# Substitutions in a minibinder against an XRE family transcriptional regulator

The target is an XRE family transcriptional regulator from Phyllobacteriaceae, possibly a single domain of it.

Target sequence: MSRASSVKMPENGGKSRKMPVDFTLFALFLEARRIHRGKSPTRVAREADVEVDAVFRAARGRDPGADEFLALCAWIGEEPALFFRKEVRHGQARCL

Starting binder: SIKKAAKELLKLMIETMYRLLEKLKKLIKKGEGDEETEKKIKKLIKKLKQLNKLITSFKAEFDDDDDDDDEDIEAAEKYKKIFKKIIQ

In silico complex, binder last:
Amino acid sequence: MSRASSVKMPENGGKSRKMPVDFTLFALFLEARRIHRGKSPTRVAREADVEVDAVFRAARGRDPGADEFLALCAWIGEEPALFFRKEVRHGQARCL
Amino acid sequence: SIKKAAKELLKLMIETMYRLLEKLKKLIKKGEGDEETEKKIKKLIKKLKQLNKLITSFKAEFDDDDDDDDEDIEAAEKYKKIFKKIIQ
Repeated sequence: MSRASSVKMPENGGKSRKMPVDFTLFALFLEARRIHRGKSPTRVAREADVEVDAVFRAARGRDPGADEFLALCAWIGEEPALFFRKEVRHGQARCL
Repeated sequence: SIKKAAKELLKLMIETMYRLLEKLKKLIKKGEGDEETEKKIKKLIKKLKQLNKLITSFKAEFDDDDDDDDEDIEAAEKYKKIFKKIIQ
């Protein structure tokens, strides 16, 4: 979207603001894809190049770590934005 | 046999989970933030959480079946009943 204002720089001054990820949703996708592909959590960790503990945390709906989240998104085959909380998906980031 | 029926039930639950997950993905990607779509998303997430728990529990209970017996028959029918409740 080429907004005329473009005042929404990627680092909109809110450097302390974290992008909230819905890890419950992420866990659902990770586990469904892993089970459908017939892979153990250890195989997932190996293929995504992450620690197996990160896979277990993600599967339980917990934050696996930022780098691990991105790697697991790639393994799942979905862009990270799919897993953002509804407030972020609907552009409510301006409500700082 | 019970072992064959259990494997068929597991396969059905996994395929159903995958189909629901794809439906959820489409709603999220197409969703415009309207209240009705968000309600559908919440309902699907709840079903998928319940289904994930059921599949995980089923696999743990039937993963190393030594024998088919009456306890396995009752357990398999119990899981089938729960599964049908989740997806209705």

All structures and outcomes here are computed, not measured in an assay.

## L to D at position 21, L to H at position 48

Due to these two binder substitutions, the predicted interaction is severely undermined, and the starting design remains the parent. In that design, L21 in helix 1 packs against target F29 and A32, and L48 in helix 2 against target L28. The mutant has no reliable modelled placement, plausibly because charged or polar groups suit this nonpolar patch poorly.

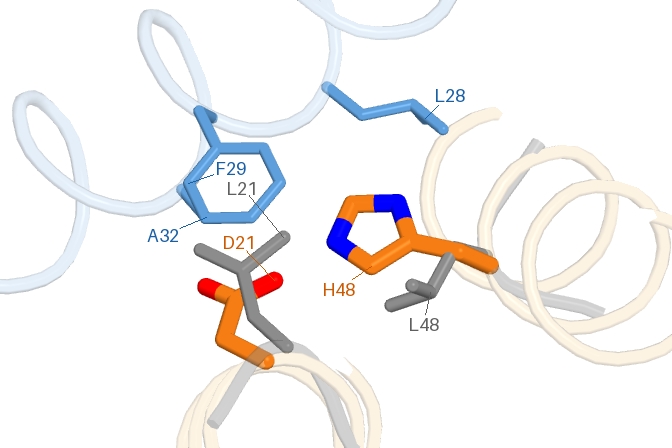
L to D at position 21 and L to H at position 48, overlaid on the parent's pose near target L28, F29 and A32, with old side chains gray, new ones orange and target residues blue. In every panel, a dashed line is a polar contact in that particular model; the discussion ignores those that don't recur across predictions.

## L to M at position 21, I to L at position 45

Swapped into the parent, this pair impairs predicted binding and is dropped. Binder M21 still reaches target F29 and A32, but L45 in helix 2 keeps only target L25, losing L28. The lost packing or methionine's greater flexibility could be responsible.

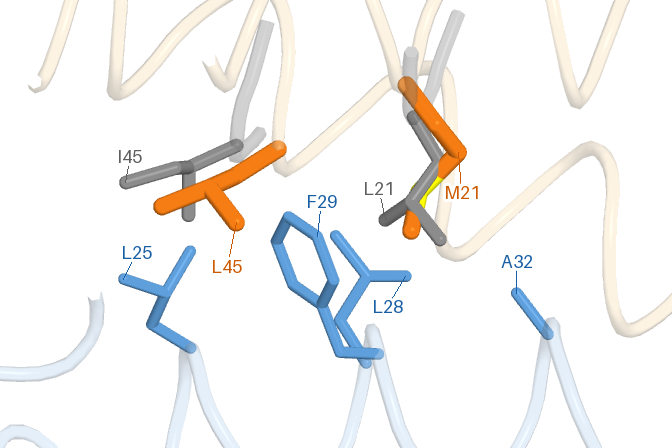
L to M at position 21 and I to L at position 45, with target L25, L28, F29 and A32.

## E to D at position 15, K to L at position 59

These substitutions likely make a tighter binder, and the mutant becomes the parent. Binder E15 only grazes target H36, while D15 has no persistent contact. Position 59 in helix 2 has none with either side chain, so the contacts do not explain the gain.

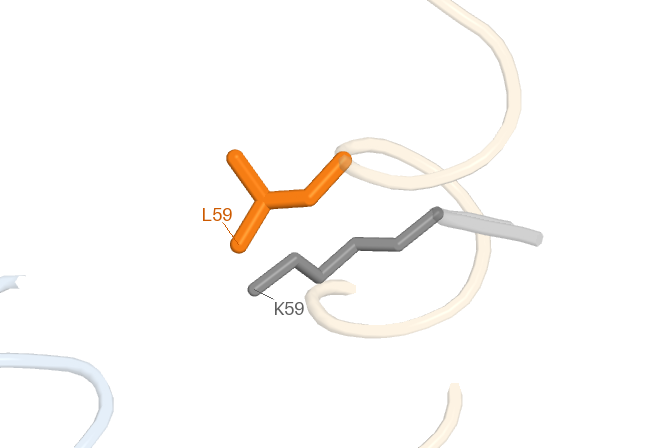
K to L at position 59, with no target residue near enough to draw.

## I to V at position 28, E to D at position 38

With both side chains shortened, the modelled interaction is greatly weakened, and the parent stays. Binder I28 in helix 1 packs against target L25, L82 and R89, whereas V28 retains only L82. In helix 2, D38 scarcely reaches target K86, against which E38 rests. Binder L24 gains target L25, apparently too little to offset the lost reach.

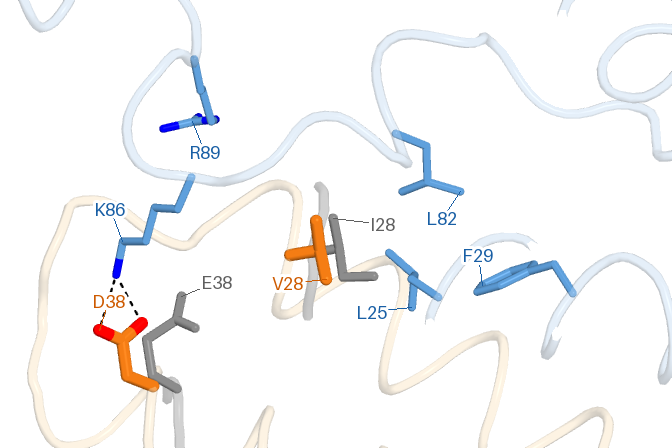
I to V at position 28 and E to D at position 38, with target L25, F29, L82, K86 and R89.

## I to L at position 28, I to Q at position 45

Introduced into the parent, this pair barely alters predicted binding and is not kept. Binder L28 retains target L25 and L82 and trades R89 for F29. Binder Q45 touches target L25 and L28 as isoleucine does, although binder L48 loses target L28. Position 45 thus seems able to accept a polar group.

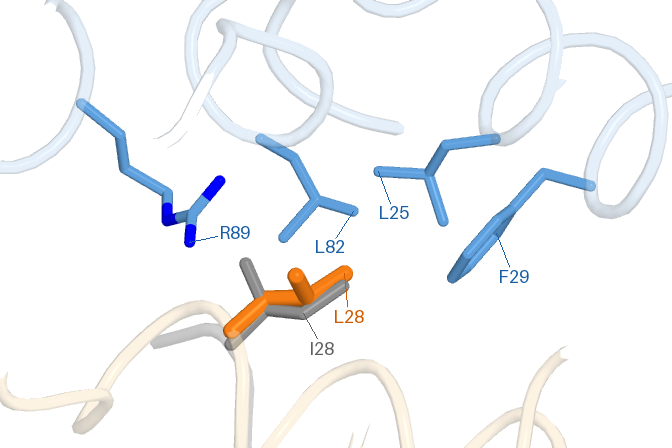
I to L at position 28, with target L25, F29, L82 and R89.

## Y to L at position 18, L to V at position 21

Together these likely tighten binding, and both are carried forward. Binder L18 takes over the tyrosine's packing on target H36, while V21 keeps target F29 but loses A32. Binder L24 gains target L25, K49 gains target L28, and I14 loses target H36. Binder E22 is also no longer close to the like-charged target E78. Smaller side chains may let the helices seat better, though neither substitution is isolated.

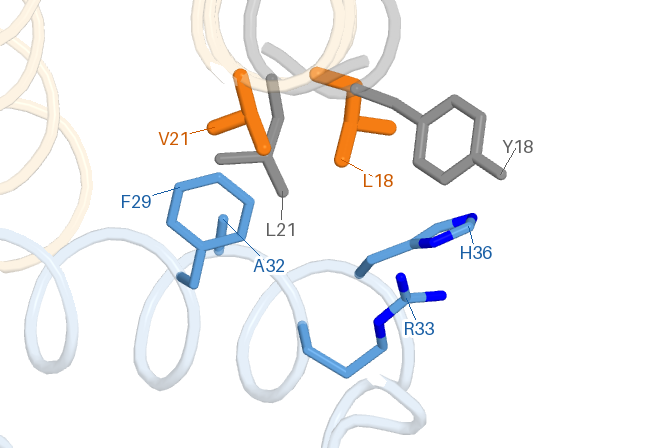
Y to L at position 18 and L to V at position 21, with target F29, A32, R33 and H36.

## M to P at position 17, L to F at position 24

Owing to these substitutions, the computed interaction is badly undermined, and neither is retained. In the parent, binder M17 lies against target A32 and I35, and L24 against target L25 and F29. The mutant cannot be placed with confidence. Proline lacks the backbone NH that helices need for hydrogen bonding and may distort helix 1, while phenylalanine may crowd the interface.

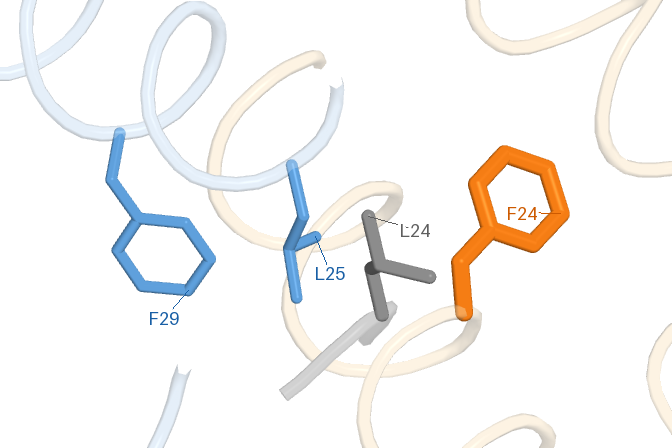
L to F at position 24, with target L25 and F29.

## M to K at position 17, E to K at position 38

Placed in the parent, the two lysines sharply impair predicted binding and are discarded. No dependable pose emerges. The parent's E38 packs against target K86, forms a salt bridge with R89 and hydrogen-bonds to H90, so a positive charge here may be repelled. Binder K17 also brings charge to a position facing the nonpolar target A32 and I35.

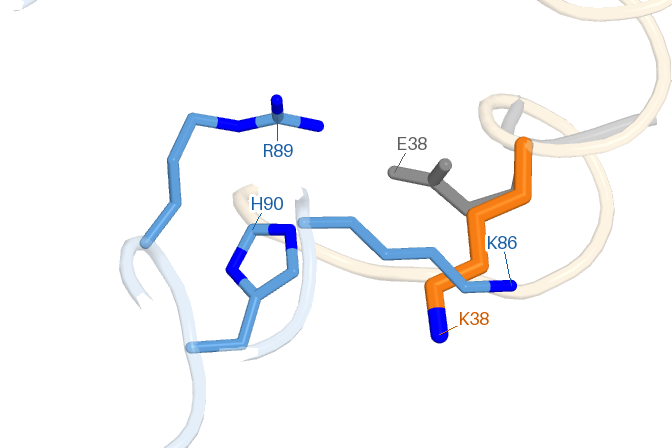
E to K at position 38, overlaid on the parent's pose near target K86, R89 and H90.

## I to V at position 28, G to M at position 33

This pair likely makes a much looser binder, so the parent stands. The pose changes, and binder V28 holds none of the isoleucine's contacts with target L25, L82 and R89. In the binder's loop, G33 brushes target H90, while M33 has no lasting partner. Both V28 mutants fare poorly, which casts suspicion on valine, although losing a flexible glycine could also matter.

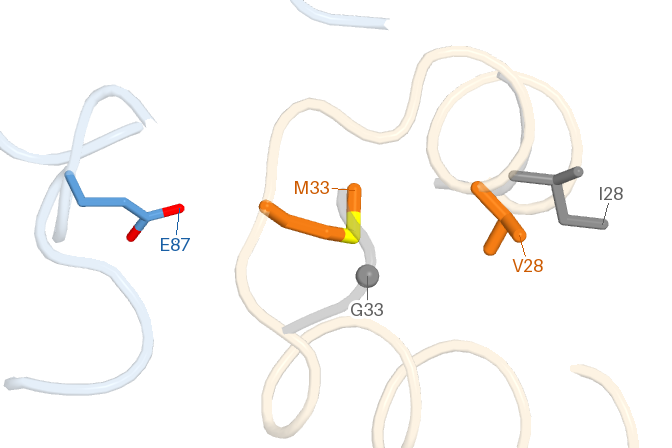
I to V at position 28 and G to M at position 33 near target E87, with the parent overlaid on the mutant's pose.

## I to A at position 14, T to N at position 56

Due to these substitutions, the predicted interaction is reinforced, and the mutant is the new parent. Binder A14 still packs against target I35. In helix 2, T56 hardly touches that residue, whereas N56 hydrogen-bonds to target E31 and R34, a good use of an amide that both donates and accepts.

Binder D15 gains a hydrogen bond to target H36, V21 regains target A32, and M17 shifts from target I35 to E31. Binder E38 loses its packing on target K86 and its salt bridge to R89. The new hydrogen bonds may outweigh these losses, but the smaller A14 could share the credit.

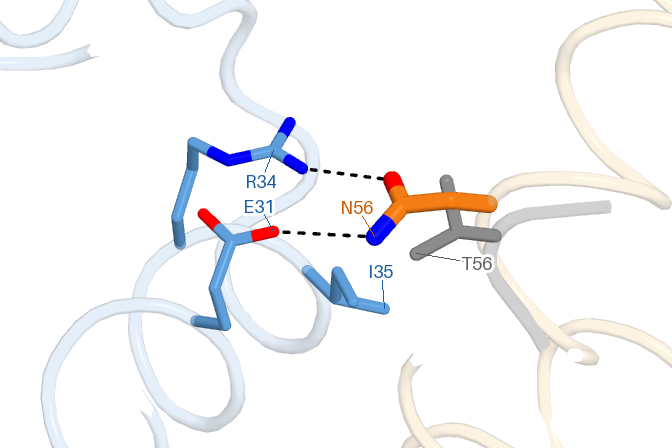
T to N at position 56, with target E31, R34 and I35.

## V to I at position 21, L to I at position 48

Swapped into the parent, these isoleucines leave predicted binding about the same and are not adopted. Binder I21 adds target L28 to F29 and A32, and I48 preserves the leucine's contact with target L28. Both sites appear to tolerate a similar branched hydrocarbon.

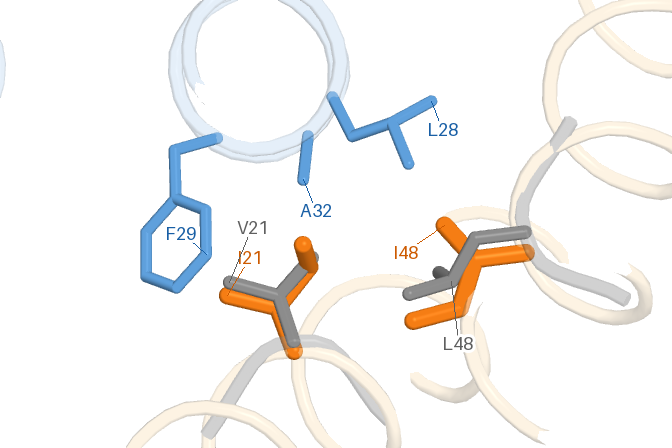
V to I at position 21 and L to I at position 48, with target L28, F29 and A32.

## I to D at position 28, N to R at position 52

These substitutions likely loosen binding and are dropped. Binder D28 exchanges packing on target L25 and L82 for a salt bridge to K86. In helix 2, R52 keeps the asparagine's packing on target E31 and adds a salt bridge to it, plus a hydrogen bond to the backbone of target A59. Binder L24 loses target F29, and K49 loses target L28. The polar gains apparently fail to repay the lost packing.

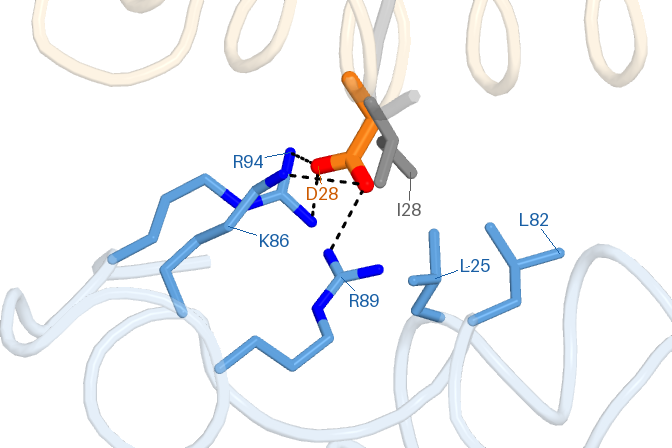
I to D at position 28, with target L25, L82, K86, R89 and R94.

## M to F at position 17, K to R at position 39

With this pair, the modelled interaction is essentially undisturbed, and the parent is retained. Binder F17 keeps target E31 and A32 and adds L28 and I35, so the ring fits without evident benefit. Position 39 in helix 2 has no stable contact as either lysine or arginine.

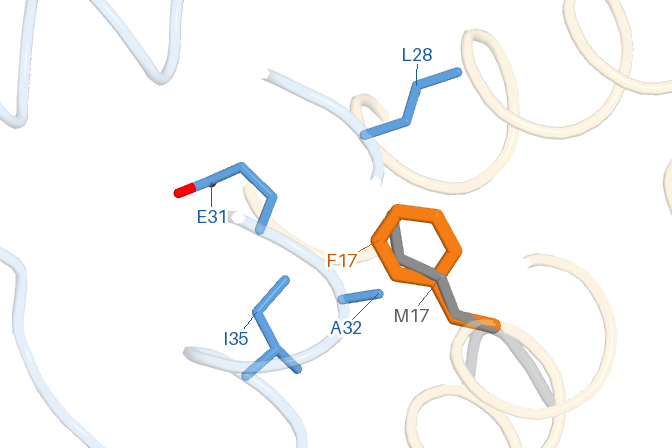
M to F at position 17, with target L28, E31, A32 and I35.

## I to L at position 2, K to E at position 81

Made in the parent, these substitutions have little effect on predicted binding and are not kept. Neither position 2 in helix 1 nor position 81 in helix 3 engages the target before or after, which probably explains why even a charge reversal is tolerated.

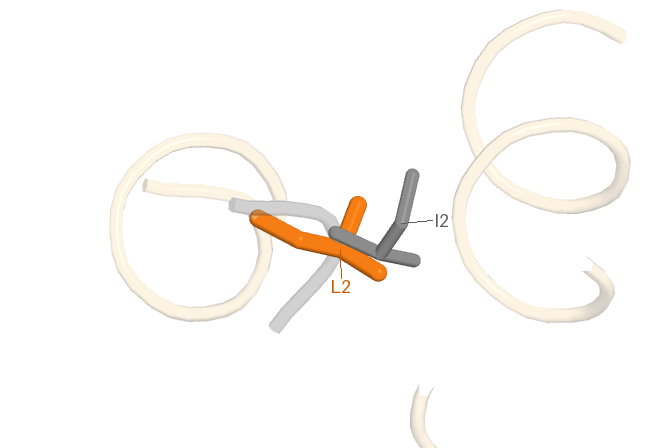
I to L at position 2, with no target residue within drawing range.

## D to E at position 15, L to Y at position 18

Restoring these starting residues likely makes the binder neither tighter nor looser, and the parent stays. Binder E15 hydrogen-bonds to target H36 as D15 does, and Y18 packs against target R33 as well as H36. This hints that the earlier gains owe more to binder L59 and V21, though the surrounding sequence now differs.

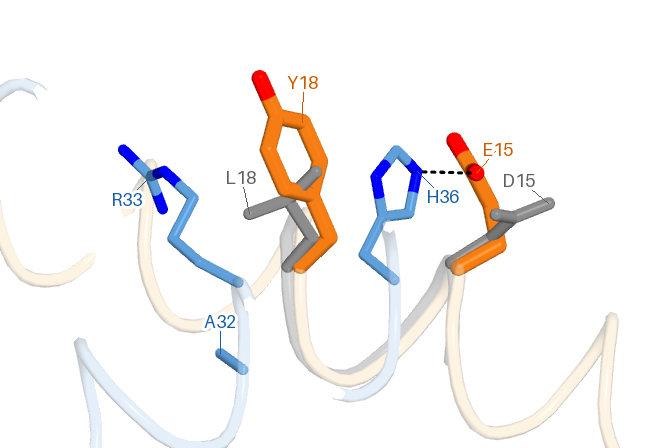
D to E at position 15 and L to Y at position 18, with target A32, R33 and H36.

## L to M at position 18, K to M at position 25

Due to the two methionines, the predicted interaction is undermined, and both are discarded. Binder M18 adds target A32 and R33 to H36. In helix 1, M25 keeps target F29 and L82 but loses the lysine's packing and salt bridge with E78. Binder E22 loses its salt bridge to target R33, along with an unfavorable approach to E78, and L24 loses target F29. The missing charge pairs are a plausible cause.

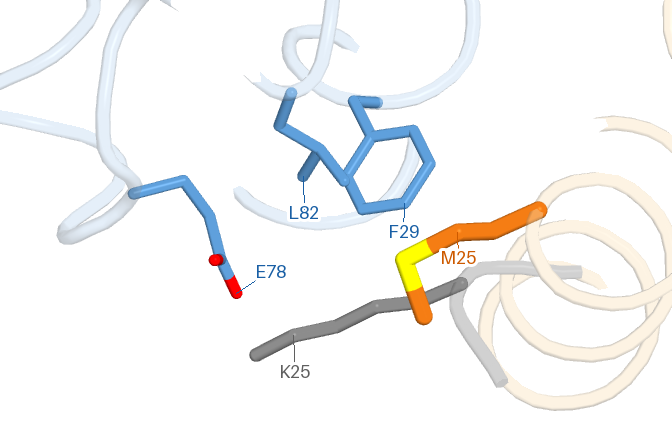
K to M at position 25, with target F29, E78 and L82.

## I to L at position 28, G to D at position 33

Introduced together, these do not appreciably alter predicted binding, and the parent is unchanged. Binder L28 adds target F29 to L25 and L82. Binder D33 forms a salt bridge with target K86 where glycine has no steady partner. Such loop salt bridges may add little because they compete with water.

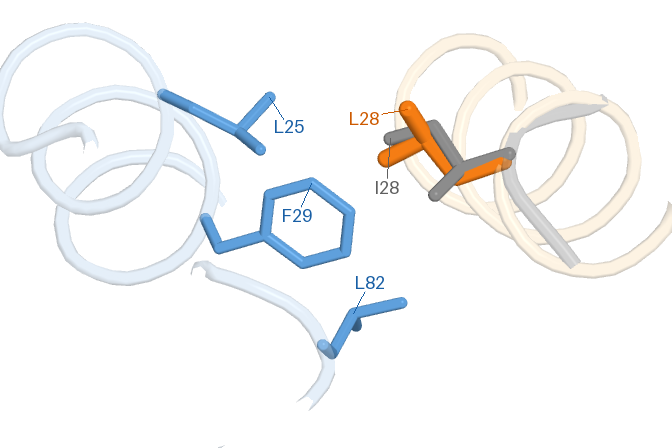
I to L at position 28, with target L25, F29 and L82.

## A to V at position 14, L to F at position 48

These larger side chains likely make a far looser binder and are not retained. Binder V14 still meets target I35, and F48 reaches target A32 in addition to L28. Binder M17 shifts from target E31 to I35, while D15 loses its hydrogen bond to target H36 and E22 its salt bridge to target R33. The extra bulk may displace helix 1. The ring is the likelier cause, since earlier parents accommodate isoleucine at position 14.

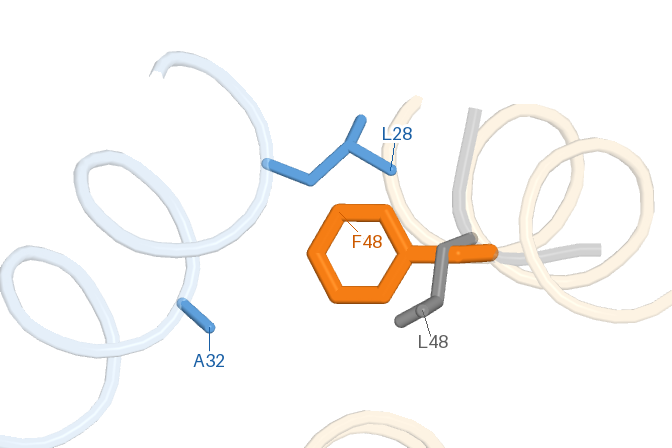
L to F at position 48, with target L28 and A32.

## The final design

The best design is the mutant that introduces A14 and N56, and it also carries D15, L18, V21 and L59. It is predicted to bind far better than the starting design, with a confidently modelled interface.

Final binder: SIKKAAKELLKLMADTMLRLVEKLKKLIKKGEGDEETEKKIKKLIKKLKQLNKLINSFLAEFDDDDDDDDEDIEAAEKYKKIFKKIIQ

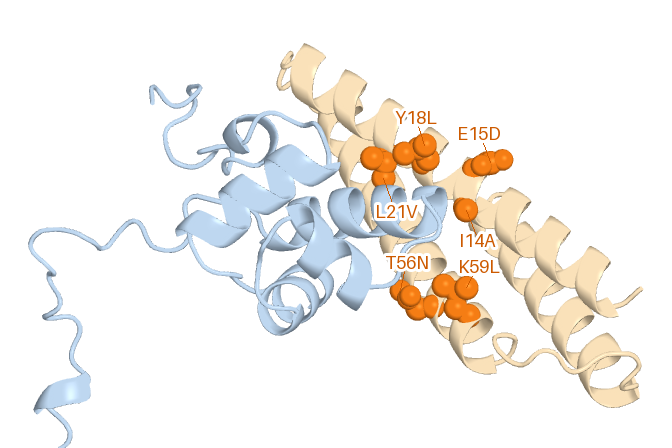
The final complex, with the target pale blue, the binder pale orange and side chains that differ from the start as orange spheres.

## What the predictions favor

The predictions favor nonpolar side chains against target L25, L28, F29, A32, I35 and L82. In the binder, this means V or I at position 21, I or L at 28 and 48, M or F at 17, and L at 24. Binder A14 and I55 cover target I35, while I45 and K49 add packing on target L28. Either L or Y serves at position 18, against target H36.

Around this core, the favored design pairs binder N56 with target E31 and R34, an acid at position 15 with target H36, E22 with target R33, K25 with target E78, and E38 with target K86.

Every substitution comes paired with another, so the warnings are inferences. The predictions disfavor charge at binder positions 17, 21 and 28, proline at 17, valine at 28, and rings at 24 and 48. They also disfavor removing the charge at 25 and shortening or reversing the acid at 38. Extra contacts alone bring no dependable predicted gain, particularly when existing packing or charge pairs are lost.